# An antibody Fv against a bacterial molybdenum-binding protein

The starting design is an antibody Fv whose loops sit along a strand of a bacterial molybdenum-binding protein and over the nearby target loops.

Target sequence: MKHGARNDIPAEVIEIKRGGVMAQVTVRLKGTDYRMSSVMTLDSLSELELKEGSEVHVLAKAVNVLLVKP

Starting design: VH: QVQLVESGGGVVQPGRSLRLSCAASGFTFSDYYMHWVRQAPGKGLEWVAVINAGGGVTYSVDSVKGRFTISRDNSKNTLFLQMNSLRAEDTAVYYCAKDYYPYVTDGAMDVWGQGTTVTVSS VL: QSVLTQPPSVSAAPGQKVTISCSGSSSLLAYNPVSWYQQLPGTAPKLLIYDNNKRASGIPDRFSGSKSGTSTTLGITGLQTGDEADYYCGTGDFFSNIYVFGGGTKLTVL

Modelled complex:
Amino acid sequence: MKHGARNDIPAEVIEIKRGGVMAQVTVRLKGTDYRMSSVMTLDSLSELELKEGSEVHVLAKAVNVLLVKP
Amino acid sequence: QVQLVESGGGVVQPGRSLRLSCAASGFTFSDYYMHWVRQAPGKGLEWVAVINAGGGVTYSVDSVKGRFTISRDNSKNTLFLQMNSLRAEDTAVYYCAKDYYPYVTDGAMDVWGQGTTVTVSS
Amino acid sequence: QSVLTQPPSVSAAPGQKVTISCSGSSSLLAYNPVSWYQQLPGTAPKLLIYDNNKRASGIPDRFSGSKSGTSTTLGITGLQTGDEADYYCGTGDFFSNIYVFGGGTKLTVL
């Protein structure tokens, strides 16, 4: 699938946390120990049909990537 | 029949260790988050720890961090609680419990074991 | 710290109705669904209500749950002597990744 996001990183779902109005899905970036989270509506969670172990891609537009030099 | 059976409880001195086991049957164990919950004599329920379906993500109550480790072996349908540096205040009935939804936790625990008793006394 | 508060005891006669309250901070209860558990004497807890107001499998409709603002309630109608038990509310805290129970309510059926 084509998309406009410059950052496209393969990942695996490791945690799905469901609240009353939203869900948080945490993934492990493939080949690393780094994790990222995506917050979504419960309807979006249902539509994605995610399970632990699901292979996904983290997509982020470059304008949403913040760099900080310590 | 969905069933959870705890074992490994006993009487131990403070500072010692115990490992609790929870044998699961009647459901696809590897699809579910699992919990440990304890209840001190005459007291209410206290949540202890949770582990995700795959076993790589865990959380626990502050009072047991660094001493207790939740783990699972999905090939044997077994949940564990390794309890180190036991204290008198850890004396309780320990229950394992299954999260209601597969792959997702909101902490609704629909199936519980009958518990195993841990007594920590000198 | 996440805290759920319940009355320590309630009582009512057989056939009557009782409610058990469970309160917490607005931030806790706005983001997290509440469950209710029954613990009969000498037994493991049993799930009664999940997602604030949904009955678990096999739970009769005389048990109900509701949530409004910072407070939730378990309602029990048509009380039976077999309903005499301890009742706990519980919720996960989405932001701190822990689960908490209320202190429990002892129901006496007189």

Nothing here has been assayed: all structures and effects on binding are a model's predictions. Numbering is sequential along each chain rather than by an antibody scheme.

The heavy chain follows the target strand from Ile14 to Arg18 and makes hydrogen bonds to target Glu52. The light chain covers the target loop from Gly19 to Met22. Heavy Asp106 and light Asp51 form salt bridges with target Arg18.

## CDR-L1 and the target's glycine loop

Problem: What does light Pro33Phe do in CDR-L1?

Solution: It brings a large predicted gain, and this variant becomes the best design so far. Proline rests against target Gly19 and Gly20; phenylalanine keeps those contacts and also reaches target Arg18 and Leu42. Glycines leave the backbone accessible, and a broad ring probably covers it better while extending to the hydrophobic leucine.

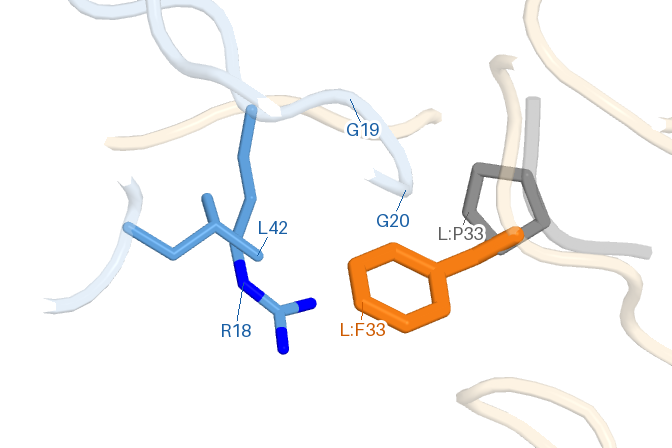
Light Pro33Phe with target Arg18, Gly19, Gly20 and Leu42, showing the old side chain in gray, the new in orange and the target in blue. Each close-up shows one of several predicted models, with close polar atoms joined by dashes; only those that persist from model to model count as bonds in the text.

Problem: How does light Tyr31Asp fare in the same loop?

Solution: The result is a predicted loss, so tyrosine stays. The backbone hydrogen bond with target Gly20 survives, but packing against target Val21 and Met22 disappears. A short, charged side chain seems a poor partner for these hydrophobic residues.

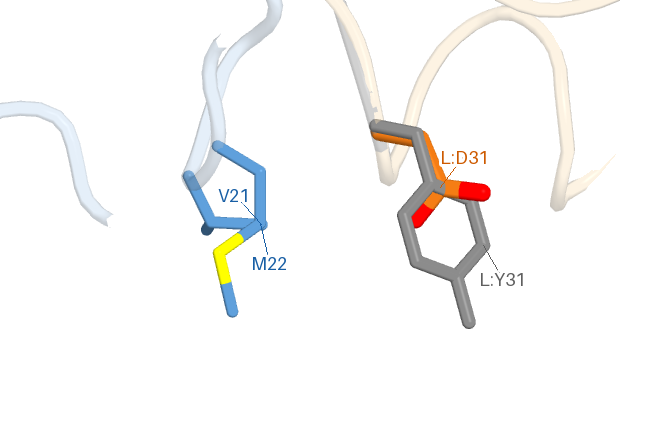
Light Tyr31Asp beside target Val21 and Met22.

## Along the target strand and its margins

Problem: What follows from heavy Val57Ile in CDR-H2?

Solution: Predicted binding is about the same, and valine is retained. Either side chain lies against target Ile14 and Glu15, so the added carbon finds no new partner.

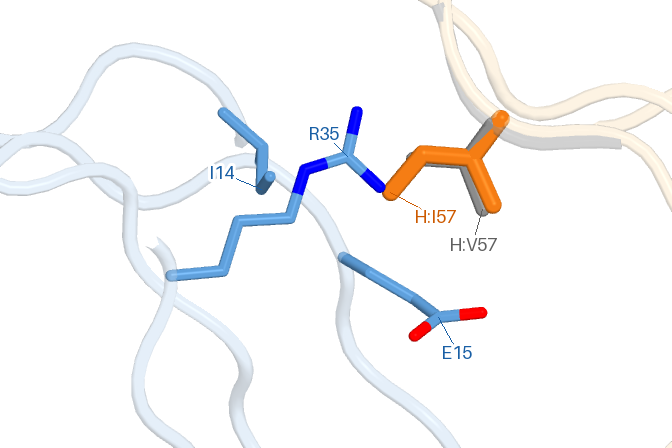
Heavy Val57Ile with target Ile14, Glu15 and Arg35.

Problem: What happens with light Phe94Asn in CDR-L3?

Solution: A large predicted loss rules it out. Phenylalanine spreads across target Lys17, Arg18, Gly19, Met22, Ala23 and Gln24, and its backbone hydrogen-bonds to Lys17. With asparagine, the binder cannot be placed reliably. A small polar group presumably cannot replace such broad packing.

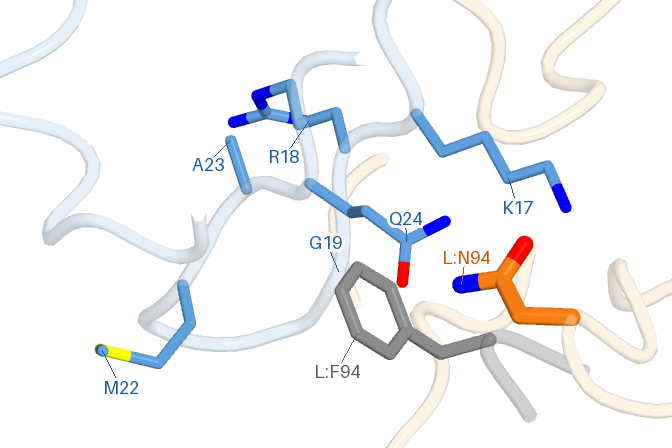
Light Phe94Asn among target Lys17, Arg18, Gly19, Met22, Ala23 and Gln24.

Problem: How does CDR-H3 respond to heavy Tyr100Lys?

Solution: The prediction hardly moves, and tyrosine remains. Neither residue holds a lasting contact with the target, which may be why the added charge matters little.

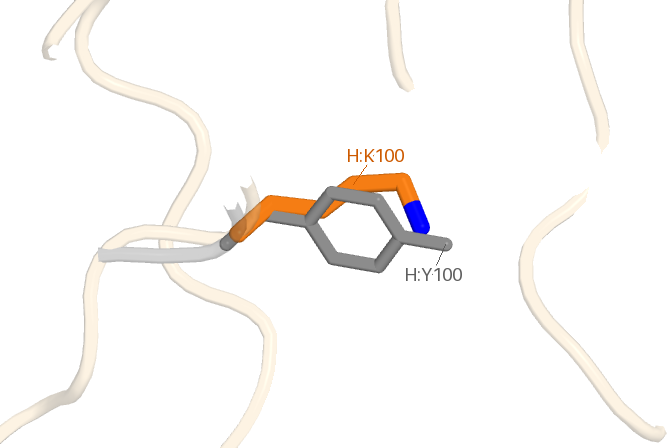
Heavy Tyr100Lys, with no target residue near enough to draw.

Problem: What comes of light Ala30Trp in CDR-L1?

Solution: There is no clear predicted change, so alanine stays. Despite its bulk, tryptophan only grazes target Val21, just as alanine does.

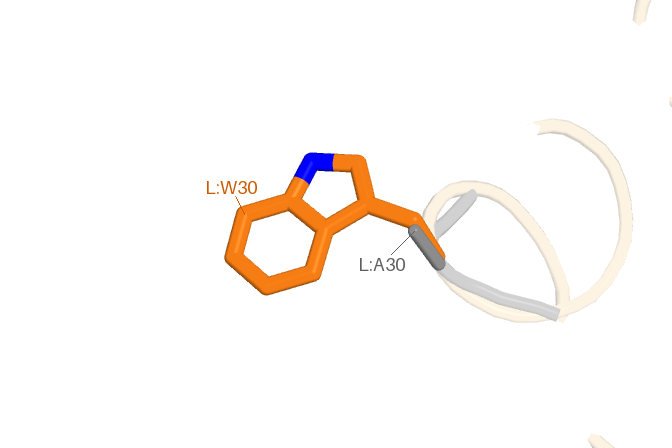
Light Ala30Trp, with no target residue in drawing range.

Problem: What is the effect of heavy Tyr101Leu in CDR-H3?

Solution: Predicted binding holds level, and the substitution is not kept. Leucine leans on target Arg18 as tyrosine does, suggesting that this position does not need an aromatic ring.

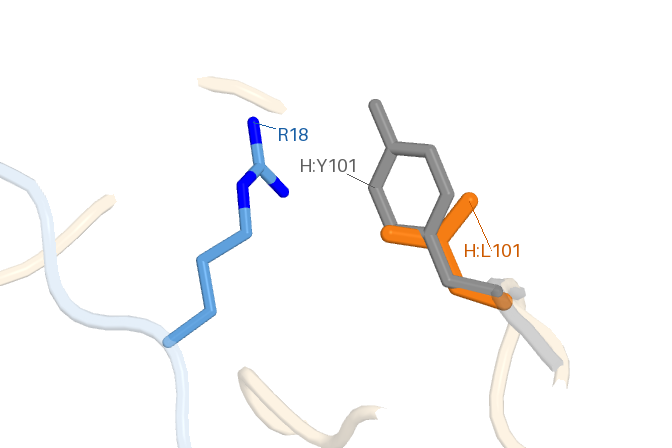
Heavy Tyr101Leu next to target Arg18.

## The light chain around target Met22

Problem: How does light Phe94Leu compare with the best design so far?

Solution: It gives a predicted loss and is dropped. Leucine keeps the backbone hydrogen bond to target Lys17 and packs against Lys17 and Met22, but gives up target Arg18, Gly19, Ala23 and Gln24. Light Tyr31 also loses its contact with target Met22. Taken with the asparagine variant, this suggests that the ring's breadth matters as well as its hydrophobicity.

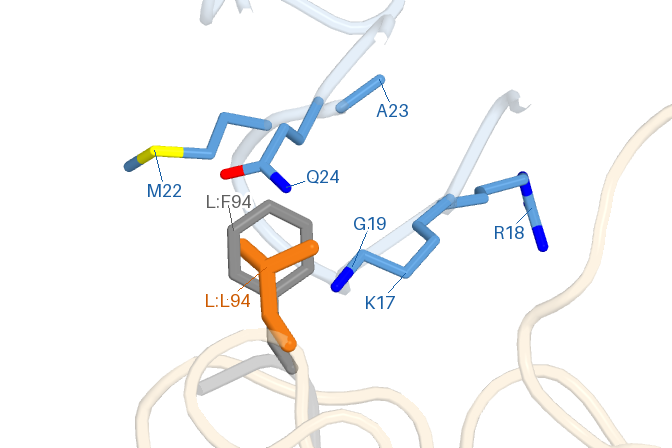
Light Phe94Leu among target Lys17, Arg18, Gly19, Met22, Ala23 and Gln24.

Problem: What does light Asn32Phe do in CDR-L1?

Solution: A predicted loss leaves asparagine in place. Both residues merely brush target Gly20, but in the variant, light Tyr31 and Phe94 no longer pack against target Met22. The ring may disturb its neighbours while adding little itself.

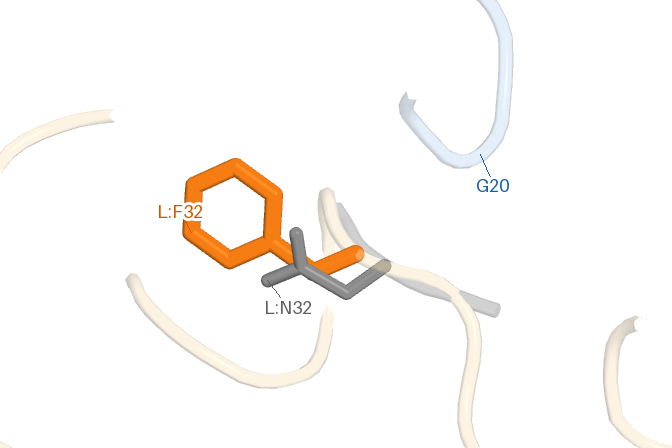
Light Asn32Phe near target Gly20.

## CDR-H2 and the wider interface

Problem: What happens with heavy Gly54Tyr in CDR-H2?

Solution: The variant shows a predicted loss and is set aside. Tyrosine preserves the backbone hydrogen bond to target Glu52, adds a bond to that residue's backbone, and packs against target Glu52 and Gly53. These contacts do not explain the loss; the loop may need a backbone shape that glycine adopts more easily.

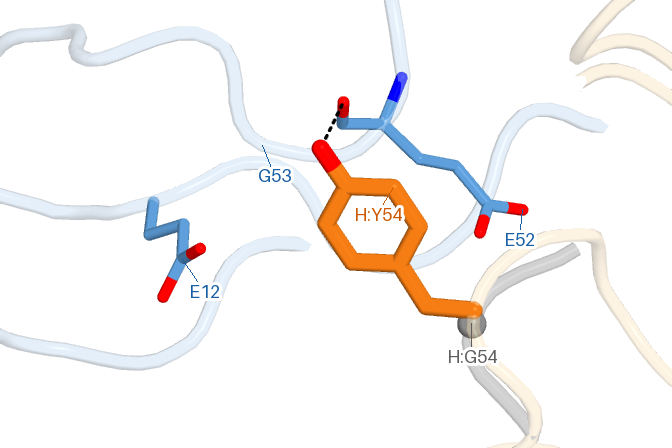
Heavy Gly54Tyr with target Glu12, Glu52 and Gly53.

Problem: What do heavy Asn52Gly, Val57Arg and Tyr101Gly do together with light Tyr31Phe?

Solution: They produce a large predicted loss, and none is kept. In CDR-H2, heavy Gly52 forfeits asparagine's hydrogen bonds to target Glu52 and the Ile14 backbone, and only skims Glu52. Heavy Arg57 gains a salt bridge with target Glu15, but leaves target Ile14 and sits near the like charge of target Arg35.

Heavy Gly101 lets go of target Arg18, while light Phe31 holds target Gly20 and Val21 but not Met22. Heavy Tyr33 and Val104 also lose their contacts with target Ile16. A loosened hold on the strand is a plausible cause, though no single substitution can be blamed.

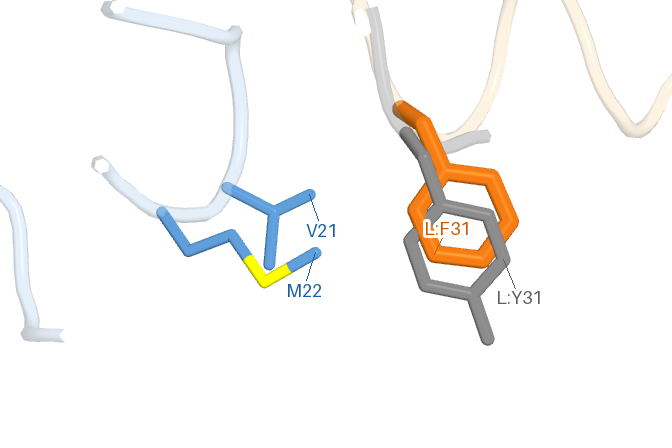
Light Tyr31Phe beside target Val21 and Met22.

## CDR-H3 and the surrounding loops

Problem: How does heavy Asp99Glu fare in CDR-H3?

Solution: A predicted gain makes this the best design so far. Neither acid is in steady contact with the target, so the contacts offer no explanation. The longer side chain might influence how the loop is supported.

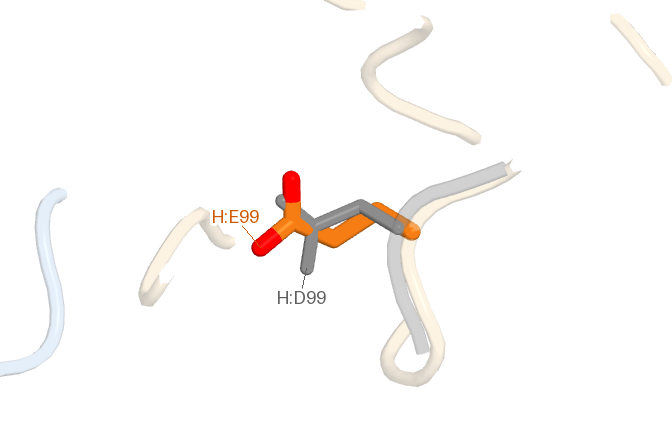
Heavy Asp99Glu, with no target residue near enough to draw.

Problem: What follows from heavy Tyr33Ile and Val57Leu combined with light Asn32Gln and Phe94Gln?

Solution: The predicted loss is large, and the set is discarded. Beforehand, heavy Tyr33 in CDR-H1 hydrogen-bonds to target Glu52 and the Ile16 backbone, and light Phe94 covers its broad patch. Heavy Val57 by now only grazes target Ile14, Glu15 and Arg35, as light Asn32 does target Gly20.

The variant's placement is too uncertain to read new contacts. Losing the light Phe94 ring would fit the earlier results, but its share cannot be separated here.

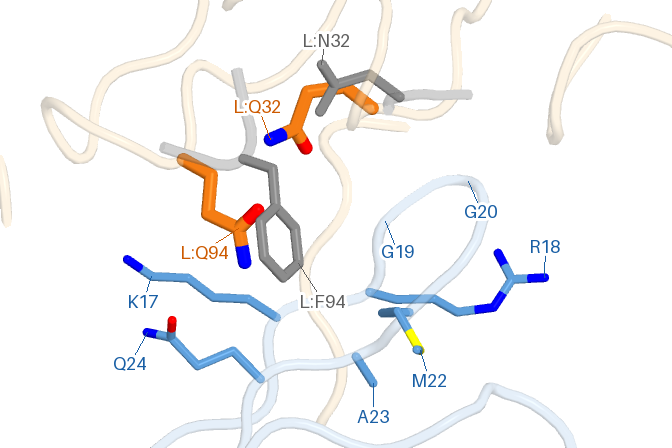
Light Phe94Gln and Asn32Gln with target Lys17 through Gly20 and Met22 through Gln24.

Problem: What comes of heavy Val57Ile and Ala108Thr combined with light Asn52Asp and Tyr99Asn?

Solution: Together they yield a predicted gain, and all enter the best design so far. Heavy Ile57 settles against target Ile14 and Glu15, which valine only skims, while heavy Tyr33 loses its hydrogen bond to target Glu52. Heavy position 108 (CDR-H3) and light positions 52 (CDR-L2) and 99 (CDR-L3) have no lasting target contact before or after. Since heavy Val57Ile alone is neutral in an earlier design, the gain can be credited only to the group.

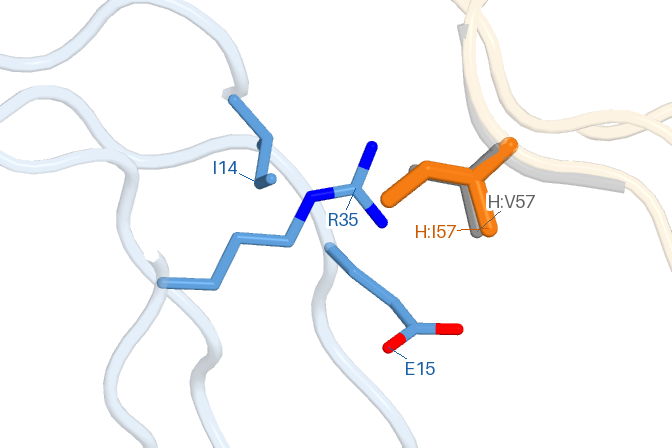
Heavy Val57Ile with target Ile14, Glu15 and Arg35.

Problem: What does light Ile98Thr do in CDR-L3?

Solution: It makes no appreciable predicted difference, and isoleucine stays. Neither the hydrophobic residue nor its more polar replacement steadily engages the target.

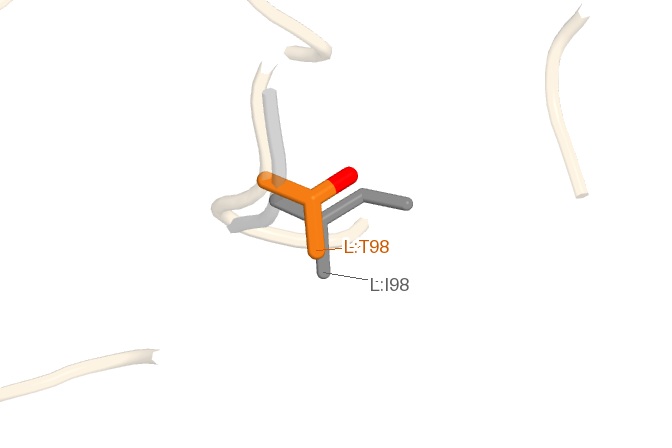
Light Ile98Thr, with no target residue in drawing range.

Problem: How does heavy Tyr101Gly behave alone?

Solution: Predicted binding is essentially unchanged, and tyrosine is retained. Glycine gives up the packing against target Arg18. That contact appears dispensable, perhaps because other binder residues still surround the arginine.

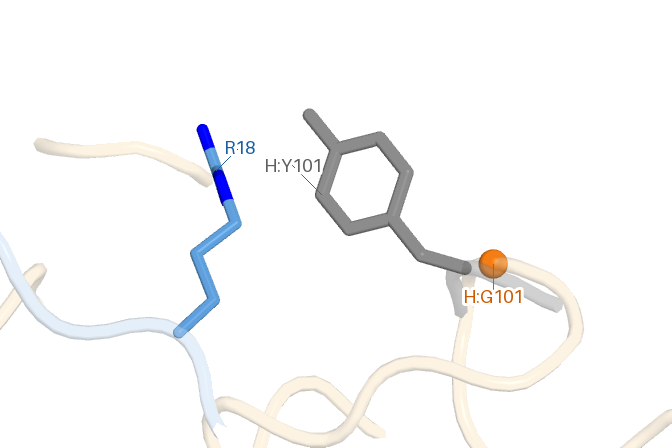
Heavy Tyr101Gly next to target Arg18.

Problem: What does heavy Tyr100Lys do now that its neighbour is heavy Glu99?

Solution: Again there is neither a predicted gain nor a loss, and it is not adopted. Tyrosine and lysine both still lack a stable partner on the target.

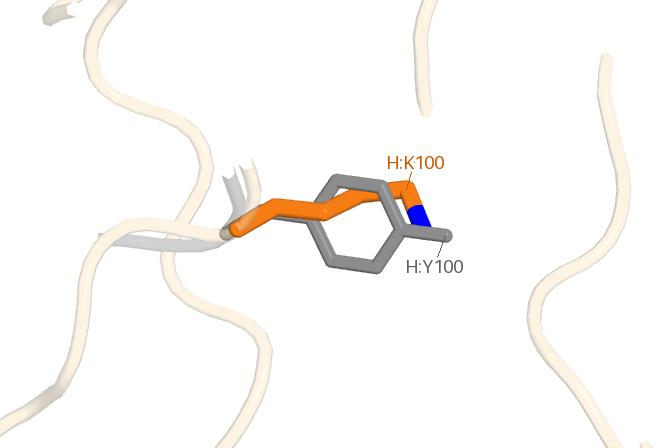
Heavy Tyr100Lys, with no target residue close enough to show.

Problem: What is the effect of light Tyr31Phe alone in CDR-L1?

Solution: The prediction stays about level, so tyrosine remains. Both residues make the backbone hydrogen bond with target Gly20 and lie against target Val21 and Met22. Set beside the aspartate variant, this suggests that the ring matters and the hydroxyl is optional.

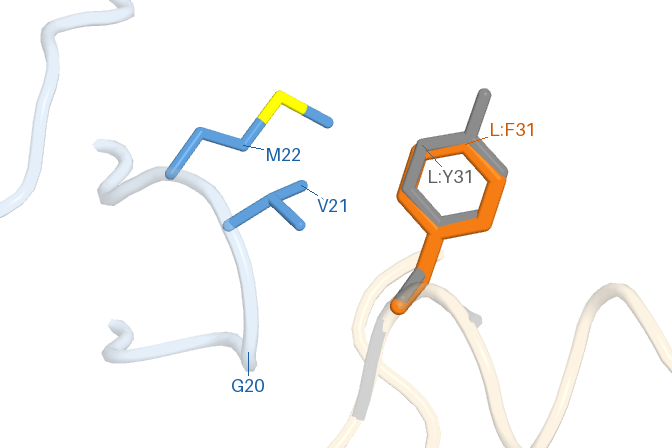
Light Tyr31Phe with target Gly20, Val21 and Met22.

## The whole interface

The best design overall carries heavy Val57Ile, Asp99Glu and Ala108Thr with light Pro33Phe, Asn52Asp and Tyr99Asn. It shows a large predicted gain over the start, and its interface is modelled with moderate confidence.

Final design: VH: QVQLVESGGGVVQPGRSLRLSCAASGFTFSDYYMHWVRQAPGKGLEWVAVINAGGGITYSVDSVKGRFTISRDNSKNTLFLQMNSLRAEDTAVYYCAKEYYPYVTDGTMDVWGQGTTVTVSS VL: QSVLTQPPSVSAAPGQKVTISCSGSSSLLAYNFVSWYQQLPGTAPKLLIYDDNKRASGIPDRFSGSKSGTSTTLGITGLQTGDEADYYCGTGDFFSNINVFGGGTKLTVL

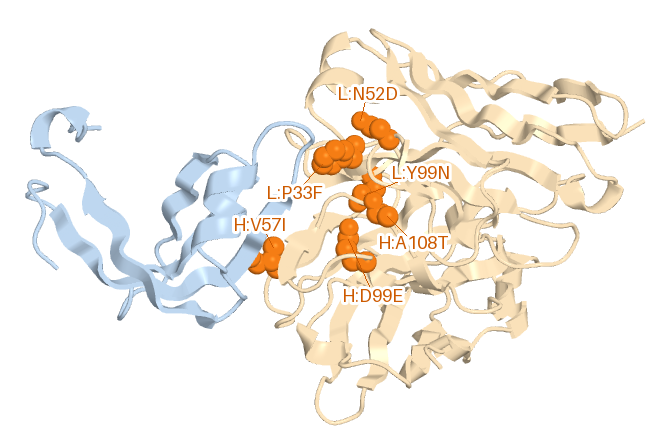
The final complex, with the target pale blue, the binder pale orange and side chains that differ from the start as orange spheres.

The predictions favor aromatic rings around the target's glycine loop: phenylalanine at light 33 and 94, and tyrosine or phenylalanine at light 31. The favored design also keeps a polar network, although its members are not tested singly. Heavy Tyr33, Asn52 and Thr105 bond to the target strand's backbone, CDR-H2 holds target Glu52, and acidic heavy Asp106 and light Asp51 pair with target Arg18.

Valine or isoleucine suits heavy 57, and glutamate is preferred to aspartate at heavy 99. Heavy 100 and 101 and light 30 and 98 tolerate the single substitutions tried. The predictions argue against smaller side chains at light 94, aspartate at light 31, and bulky rings in place of light Asn32 or heavy Gly54.